Student: The target is the ubiquitin-like modifier HUB1: MQLWIYKAAMIEIVCNDRLGKKVRVKCNPDDTIRDLKLLIAAQTGTKPEKIVLKKWYTVYKDHITLDDYEIHDGMNLEMYYQ

The starting antibody Fv is: VH: QVQLVQSGAEVKKPGSSVKVSCKASGGDVRTLQVSWVRQAPGQGLEWMGWIFLHLKRTNYAQKFQGRVIITADESSNTAYMELNSLKSEDTAVYYCAKLQPINDGYDTSYIAYYLDIWGQGTMVTVSS VL: DIVLTQTPLSLPVSLGDQASISCRSSQSLLYSNGNSYLHWYLQKPGQSPKLLIYKASNRFSGVPDRFSGSGSGTDFTLKISRVEAEDLGVYFCSQGTEDYPTTFGAGTKLELK

Here is the predicted structure of the unmutated complex.
Amino acid sequence: MQLWIYKAAMIEIVCNDRLGKKVRVKCNPDDTIRDLKLLIAAQTGTKPEKIVLKKWYTVYKDHITLDDYEIHDGMNLEMYYQ
Amino acid sequence: QVQLVQSGAEVKKPGSSVKVSCKASGGDVRTLQVSWVRQAPGQGLEWMGWIFLHLKRTNYAQKFQGRVIITADESSNTAYMELNSLKSEDTAVYYCAKLQPINDGYDTSYIAYYLDIWGQGTMVTVSS
Amino acid sequence: DIVLTQTPLSLPVSLGDQASISCRSSQSLLYSNGNSYLHWYLQKPGQSPKLLIYKASNRFSGVPDRFSGSGSGTDFTLKISRVEAEDLGVYFCSQGTEDYPTTFGAGTKLELK
């Protein structure tokens, strides 16, 4: 089976909102948090600037990559709308 | 309410390249995703590749890998498809189409899509 | 890649006839949420394709109710209850997901006898 849209380094993460909604996103480890927010916005119809992503006590900043935050395949992130 | 308007018809010689534009207007273009699909005369539809316009993330059909380059200009909300090393069998109408993800509730891990808005098509003729 | 096989390739009709077009997928398009992600497009002569049906059976906005889609998994059908002149053209089934690149059936030409 060949996954044409899937690149070898791609990971899948799950973003959970306060209402129990889940958004699964395939992304690259070198994507920034801003890139991830655009991917989420495309899937959900939300404005990217309204999305806040968190894990534990860390609020993820737009310009930092997923890899730099050590966000790995299968991780669950918390998602909030501002 | 997005509209896609493509550049005009082109006549090219074998071995040359063509670059077709697809300008988006209306709607929210920040999340716009565009597929390129071609149709040779009297033939079916053949998917070539895709771009997330504002991320400039692309994927290409295996058949066209190495010959097609899909790009975007954020400031003009325009996607481009460039096909290199043209042959007579590349004679076709080239369409851009808006890729619309299907939102099926809370779990989107198997994201499917359809093409809801199509450009008018650009005829590219490759002849000696 | 997922291969979509359409039958027939040519469907001659008289106006007012019922028309039925089949699309068979090389592997199941049915997902655990109960949806099958198979779509139908119509390309009228000289025009771009237009979306008719998405997710096997859902009519897209503005599509008349004489068009209906059915099927699940690997076998899908598009029906037109009473063919009108504006329905003539080529019908394509299609699928696309982030796991499987977009593919189209070869098309079924609906034409007058």
């Amino acid at each position: 089976m060949q996954l044409w849209i899937y690149k070898a380094a791609m990971i899948e993460i799950v973003c959970n909102d306060r209402l129990g909604k889940k958004v699964r996103v395939k992304c690259n480890p070198d994507d920034t948090i801003r890139d991830l927010k655009l991917l989420i916005a495309a899937q959900t119809g939300t404005k990217p600037e309204k999305i806040v992503l968190k894990k534990w006590y860390t609020v993820y900043k737009d310009h930092i990559t997923l890899d730099d935050y050590e966000i790995h395949d299968g991780m669950n992130l918390e998602m909030y709308y501002q | 309410q997005v509209q896609l308007v493509q550049s005009g018809a082109e006549v090219k010689k074998p071995g040359s390249s063509v670059k077709v534009s697809c300008k988006a207007s209306g709607g929210d273009v920040r999340t716009l995703q565009v597929s390129w699909v071609r149709q040779a005369p009297g033939q079916g539809l053949e998917w070539m590749g895709w771009i997330f316009l504002h991320l400039k993330r692309t994927n290409y059909a295996q058949k066209f890998q190495g010959r097609v380059i899909i790009t975007a200009d954020e400031s003009s909300n325009t996607a481009y498809m460039e096909l290199n090393s043209l042959k007579s069998e590349d004679t076709a109408v080239y369409y851009c189409a808006k890729l619309q993800p299907i939102n099926d509730g809370y779990d989107t891990s198997y994201i499917a899509y359809y093409l809801d808005i199509w450009g008018q098509g650009t005829m590219v003729t490759v002849s000696s | 890649d997922i291969v979509l096989t359409q039958t027939p390739l040519s469907l001659p009709v008289s106006l007012g006839d019922q028309a039925s077009i089949s699309c068979r997928s090389s592997q199941s398009l049915l997902y655990s949420n109960g949806n099958s992600y198979l779509h139908w497009y119509l390309q009228k002569p000289g025009q771009s394709p237009k979306l008719l049906i998405y997710k096997a059976s859902n009519r897209f906005s503005g599509v008349p109710d004489r068009f209906s889609g059915s099927g699940s998994g690997t076998d899908f059908t598009l029906k037109i209850s009473r063919v009108e002149a504006e329905d003539l053209g080529v019908y394509f089934c299609s699928q696309g997901t982030e796991d499987y690149p977009t593919t189209f059936g070869a098309g079924t030409k609906l034409e007058l006898k």

Tutor: Every structure and outcome here is a computed prediction, and none has been measured.

Student: Numbering sequentially along each chain, what do heavy Arg30Gly and light Tyr100Asp do?

Tutor: The predicted effect is neutral, so the start remains the working design. Heavy Arg30 lies against target Pro48 and forms a salt bridge with target Glu49, whereas glycine only grazes target Leu38. Light position 100 loses a faint contact with target Trp4, and the pose shifts.

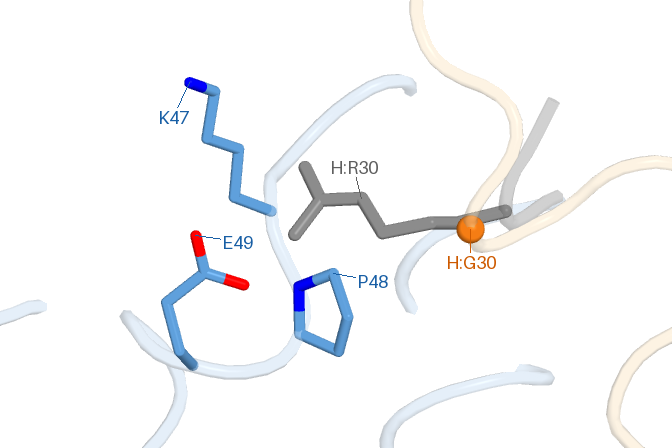
Heavy Arg30Gly, with the old side chain gray, the new residue orange, and target Lys47, Pro48 and Glu49 blue. Throughout, dashed lines are the polar contacts of just the one model drawn; the text counts only contacts that most of the models share.

Student: What about heavy Asp107Ser with heavy Tyr113Phe?

Tutor: The modelled interface holds steady, and neither swap is kept. Serine gives up the salt bridge to target Arg24, and position 113 stops brushing target Trp4. Neither contact seems essential here.

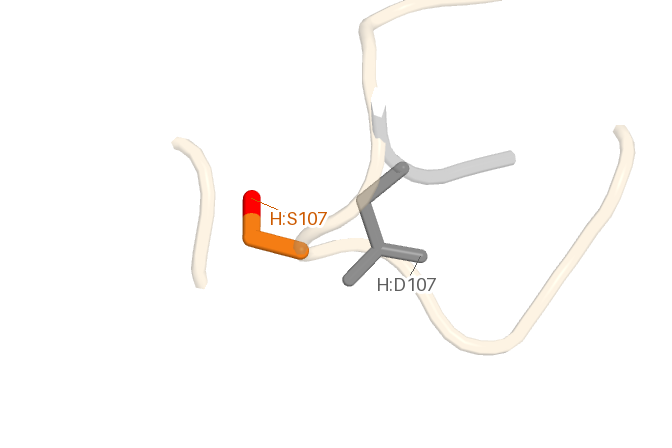
Heavy Asp107Ser, with the old binder laid onto the new pose.

Student: And heavy Ser109His with light Glu98Arg?

Tutor: Predicted binding is about the same, so the working design stays. Serine rests against target Arg24, while histidine just reaches target Glu12. The light arginine still contacts target Lys26 but cannot form glutamate's salt bridge.

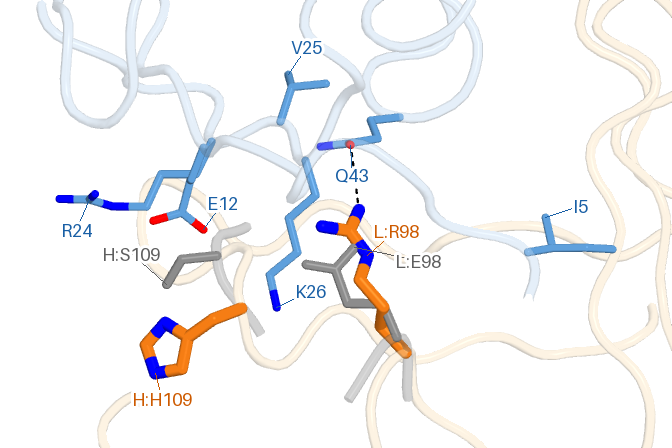
Light Glu98Arg and heavy Ser109His, with target residues including Glu12, Arg24 and Lys26.

Student: How do heavy Tyr106Asp and light Glu98Gly fare?

Tutor: The predicted effect is again neutral, and both are dropped. Heavy position 106 keeps touching target Lys21 and adds a hydrogen bond to the backbone of target Lys22. The light glycine loses target Lys26, while the pose shifts and heavy Trp50 meets target Tyr6. Gains and losses may cancel.

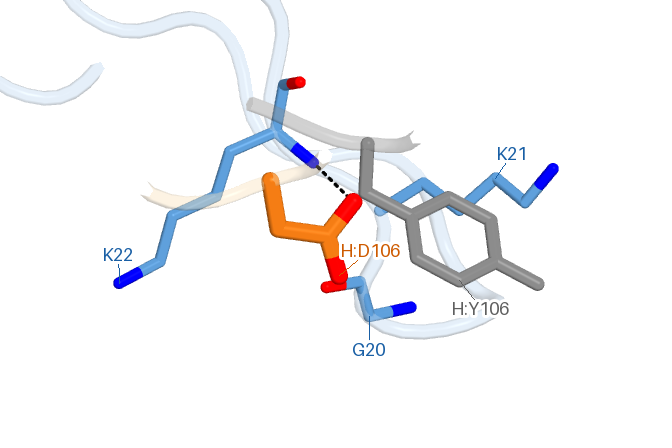
Heavy Tyr106Asp beside target Gly20, Lys21 and Lys22.

Student: What happens with heavy Phe52His and heavy Ser109Leu?

Tutor: They are predicted to diminish binding sharply and are rejected. Phe52, in CDR-H2, covers Leu38, Leu39 and Ala42 on a target helix, and Ser109 contacts target Arg24. The variant cannot be placed reliably. Polar histidine probably suits that hydrophobic patch poorly, though the leucine may contribute.

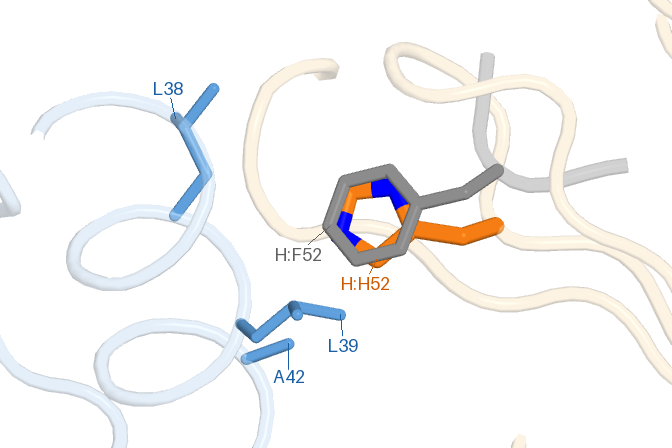
Heavy Phe52His with target Leu38, Leu39 and Ala42.

Student: What of heavy Leu55Lys with light Asp99Asn?

Tutor: The modelled interface deteriorates badly, so neither stays. Heavy Leu55 nestles against target Asp35, Leu38 and Leu39, while light Asp99 only skims the target's N-terminus and Lys26. The new pose is too uncertain to read, but burying lysine's charge against two leucines is a plausible cost.

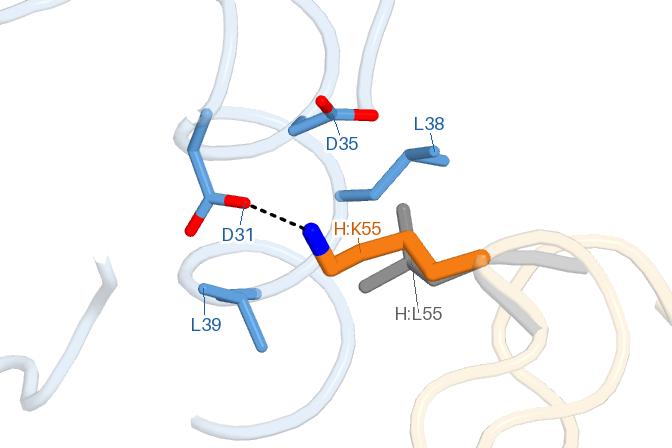
Heavy Leu55Lys with target Asp31, Asp35, Leu38 and Leu39.

Student: And heavy Phe52Val with light Pro101Gly?

Tutor: The predicted effect is strongly negative, and both are discarded. No dependable pose emerges. Valine is hydrophobic but may be too short to cover the helix as phenylalanine does. Light Pro101 leans on target Trp4, however, so its removal could also matter.

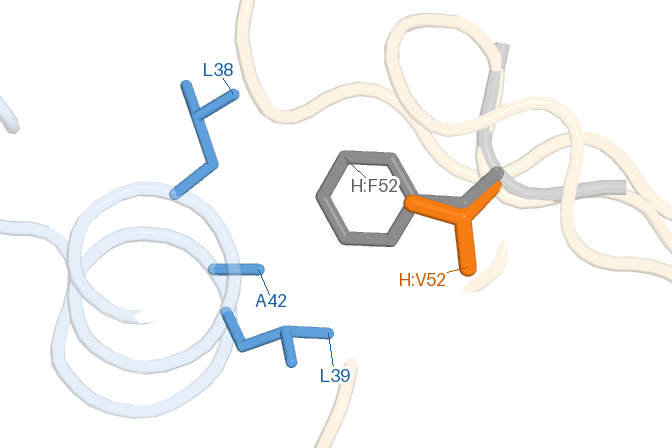
Heavy Phe52Val with target Leu38, Leu39 and Ala42.

Student: This round pairs heavy Pro101Asn with heavy Ile111Glu. What follows?

Tutor: The pair is predicted to boost binding and enters the working design. In CDR-H3, proline hardly reaches target Ala42, but asparagine sits against both Ala42 and Gln43. Glutamate also meets target Gln43, where isoleucine has no lasting contact. Polar side chains may suit this end of the helix, though neither swap can take sole credit.

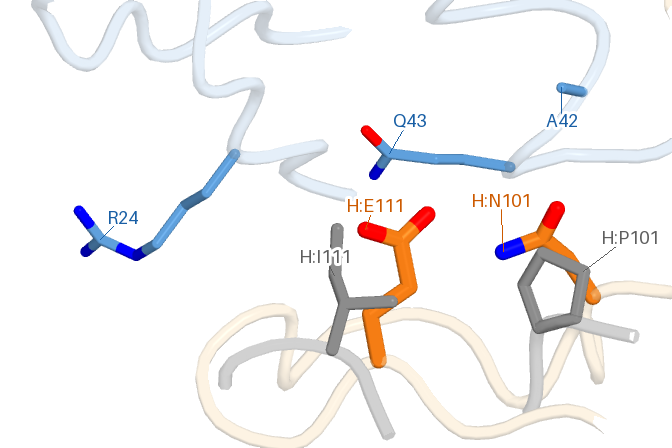
Heavy Pro101Asn and Ile111Glu with target Arg24, Ala42 and Gln43.

Student: From there, what do heavy Arg30His and heavy Arg57Asp do?

Tutor: The modelled interface deteriorates severely, so both arginines stay. Arg30 pairs with target Glu49 and Arg57 with target Asp31, and the variant has no trustworthy placement. Since losing Arg30 is tolerated in the first round, the likelier cause is Asp57 repelling target Asp31.

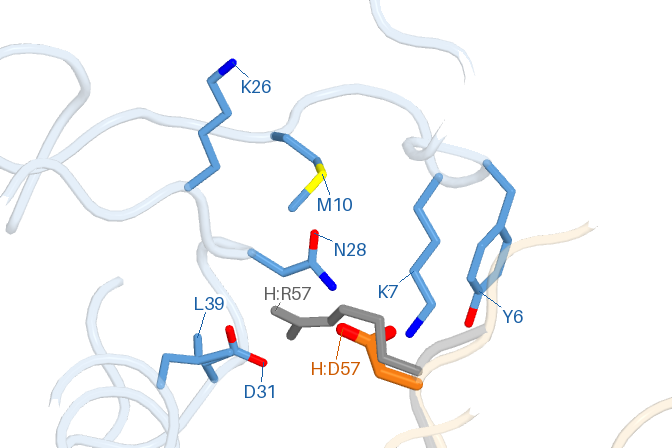
Heavy Arg57Asp laid onto the earlier pose, with target residues including Asn28, Asp31 and Leu39.

Student: How about heavy Leu55Met and heavy Thr58Ser?

Tutor: The predicted effect is negative, and they are left out. Methionine touches the same target residues as leucine, Asp35, Leu38 and Leu39, and serine loses only a marginal contact with target Trp4. The contacts do not readily explain the decline.

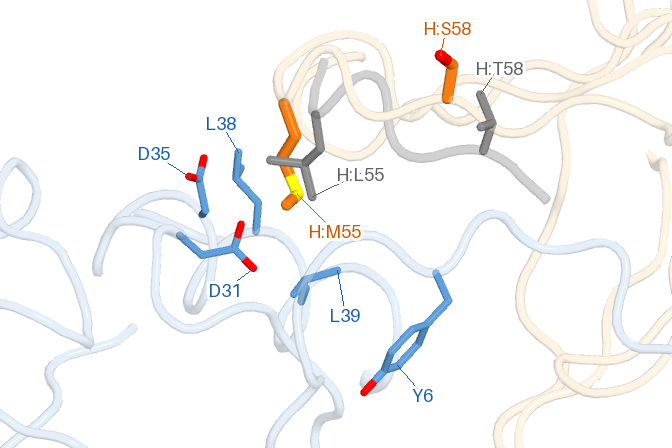
Heavy Leu55Met and Thr58Ser with target Tyr6, Asp31, Asp35, Leu38 and Leu39.

Student: What comes of heavy Tyr106Pro with light Pro101Ala?

Tutor: The modelled interface improves greatly, and both join the working design. Heavy Tyr106 lies on target Gly20 and Lys21, whereas proline makes a backbone-to-backbone hydrogen bond with target Lys22. As the pose shifts, heavy Thr108 pairs its backbone with target Lys22 and Arg24, heavy Tyr110 bonds to target Glu12, and heavy Glu111 leaves target Gln43. Proline may shape CDR-H3 to run along the target strand. Light position 101 has no stable contact before or after, but an indirect role remains possible.

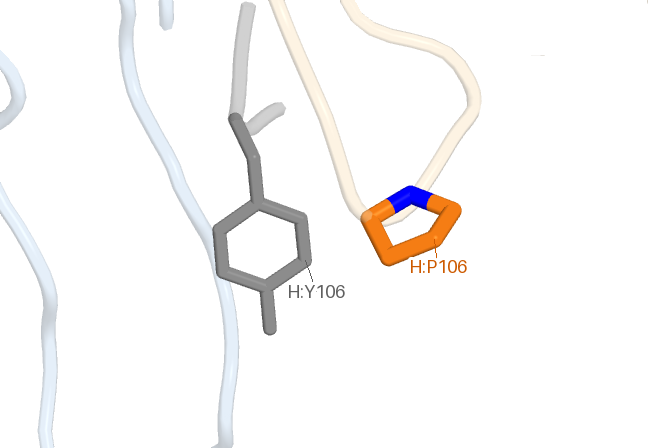
Heavy Tyr106Pro, with the old binder laid onto the new pose.

Student: And heavy Asn103Lys with heavy Pro106Ala?

Tutor: They are predicted to diminish binding greatly and are dropped. Asn103 rests on target Thr44 and bonds to its backbone, while lysine merely grazes target Lys21, Gln43 and Thr44. Alanine keeps the backbone bond to target Lys22. The lost asparagine bond, a looser loop, or both could be responsible.

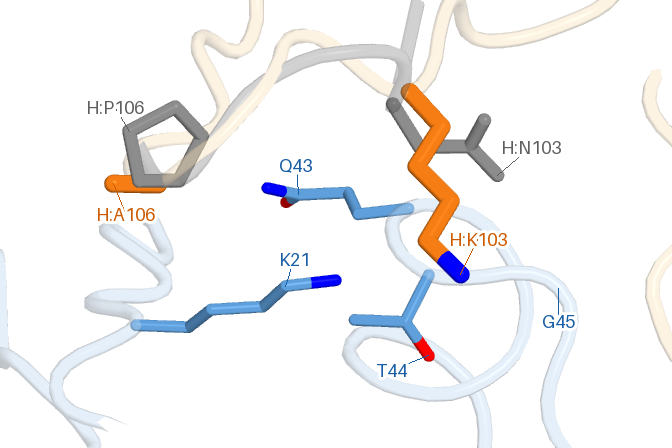
Heavy Asn103Lys and Pro106Ala with target Lys21, Gln43, Thr44 and Gly45.

Student: What do light Glu98Ser and light Asp99Arg give?

Tutor: A strongly negative predicted effect, so neither is kept. Serine loses the salt bridge to target Lys26, and position 99 has no firm contact either way. Heavy Asp107 gains a salt bridge to target Arg24, but heavy Thr108 loses its bond to that residue, and heavy Tyr110 releases target Glu12. Earlier rounds tolerate replacing light Glu98, so the new arginine may be unsettling CDR-H3, although the pose has changed since those rounds.

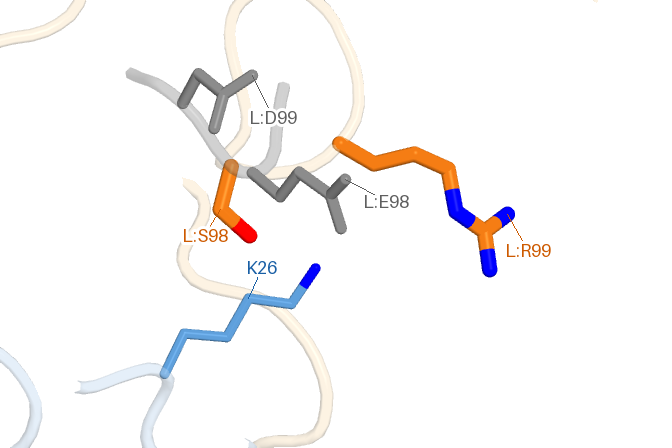
Light Glu98Ser and Asp99Arg with target Lys26.

Student: How does heavy Thr31Val with heavy Pro106Asp turn out?

Tutor: The modelled interface deteriorates, and the working design stands. Valine preserves threonine's contacts with target Ala41 and Ala42. Aspartate loses the backbone bond to target Lys22, and heavy Ser109, Tyr110 and Glu111 lose polar links to target Arg24. That suggests proline supports the loop, though the swaps are not separated.

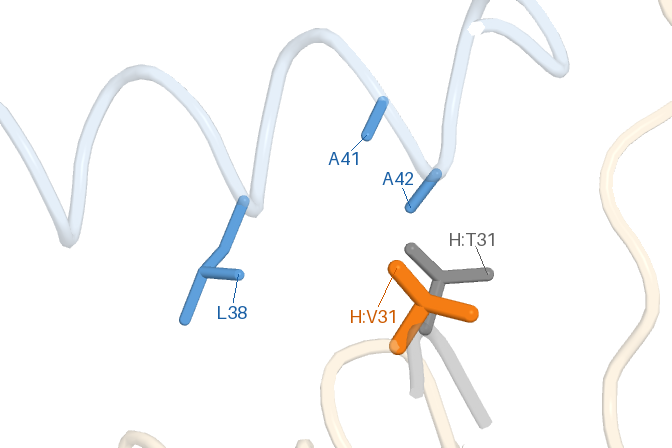
Heavy Thr31Val with target Leu38, Ala41 and Ala42.

Student: What about heavy Ser109Ala and heavy Tyr110Phe?

Tutor: The pair is predicted to diminish binding and is set aside. Ser109 hydrogen-bonds to target Arg24, while Tyr110 bonds to target Glu12 and Arg24 and lies across Val25 and Lys26. Without their hydroxyls, neither stays in contact, and heavy Thr108 and Glu111 lose their bonds to target Arg24. One or both hydroxyls probably help anchor this stretch.

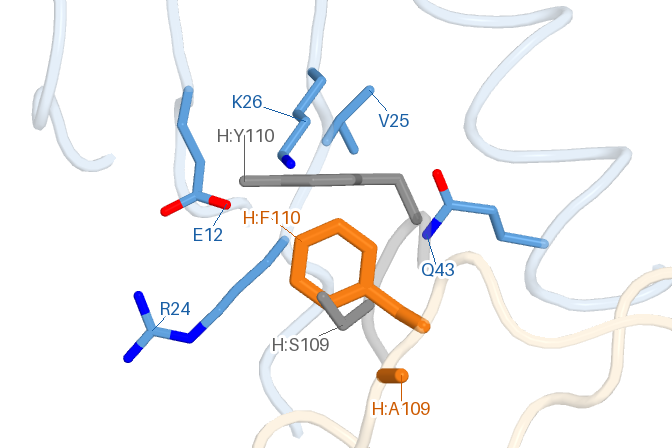
Heavy Tyr110Phe and Ser109Ala with target Glu12, Arg24, Val25, Lys26 and Gln43.

Student: And heavy His54Tyr with light Asn58Thr?

Tutor: The predicted effect is positive, and both are carried forward. Tyrosine brushes target Leu38, where histidine makes no consistent contact, and light position 58 stays off the target. Elsewhere, the backbone of heavy Asn103 gains a hydrogen bond to target Lys21. These small changes leave the cause unclear.

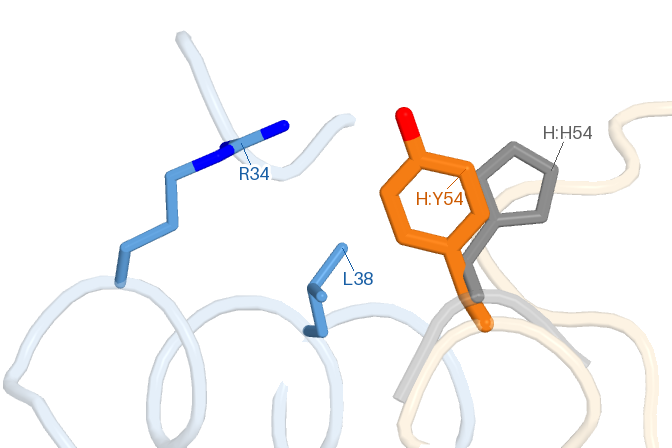
Heavy His54Tyr with target Arg34 and Leu38.

Student: Which design comes out best overall?

Tutor: The one carrying heavy His54Tyr, Pro101Asn, Tyr106Pro and Ile111Glu with light Asn58Thr and Pro101Ala. Together they are predicted to boost binding greatly over the start. Its sequence is: VH: QVQLVQSGAEVKKPGSSVKVSCKASGGDVRTLQVSWVRQAPGQGLEWMGWIFLYLKRTNYAQKFQGRVIITADESSNTAYMELNSLKSEDTAVYYCAKLQNINDGPDTSYEAYYLDIWGQGTMVTVSS VL: DIVLTQTPLSLPVSLGDQASISCRSSQSLLYSNGNSYLHWYLQKPGQSPKLLIYKASTRFSGVPDRFSGSGSGTDFTLKISRVEAEDLGVYFCSQGTEDYATTFGAGTKLELK

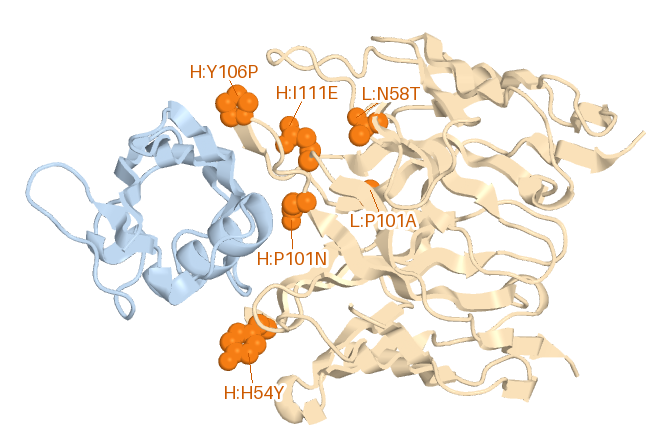
The final complex, with the target pale blue, the binder pale orange and side chains that differ from the start as orange spheres.

Student: So what does HUB1 want from a binder?

Tutor: The predictions favor a heavy chain that grips two surfaces. On the target helix around Leu38, Leu39 and Ala42, they favor an aromatic, hydrophobic Phe52 and a branched Leu55, flanked by heavy Thr31 and Asn101. Heavy Arg57 supplies a positive charge for target Asp31, while heavy Arg30 appears more dispensable.

Along the target strand from Lys21 to Lys26, they favor backbone pairing through heavy Pro106 and Thr108. Hydroxyls on heavy Ser109 and Tyr110 and an acid at heavy 111 complement target Arg24 and its surroundings, and heavy Asn103 ties the loop to target Thr44.

The swaps all come in pairs, so individual roles remain inferences. Still, the predictions argue against polar or small residues at heavy 52, lysine at heavy 55 or 103, an acid at heavy 57, arginine at light 99, and changes that loosen CDR-H3 from the strand.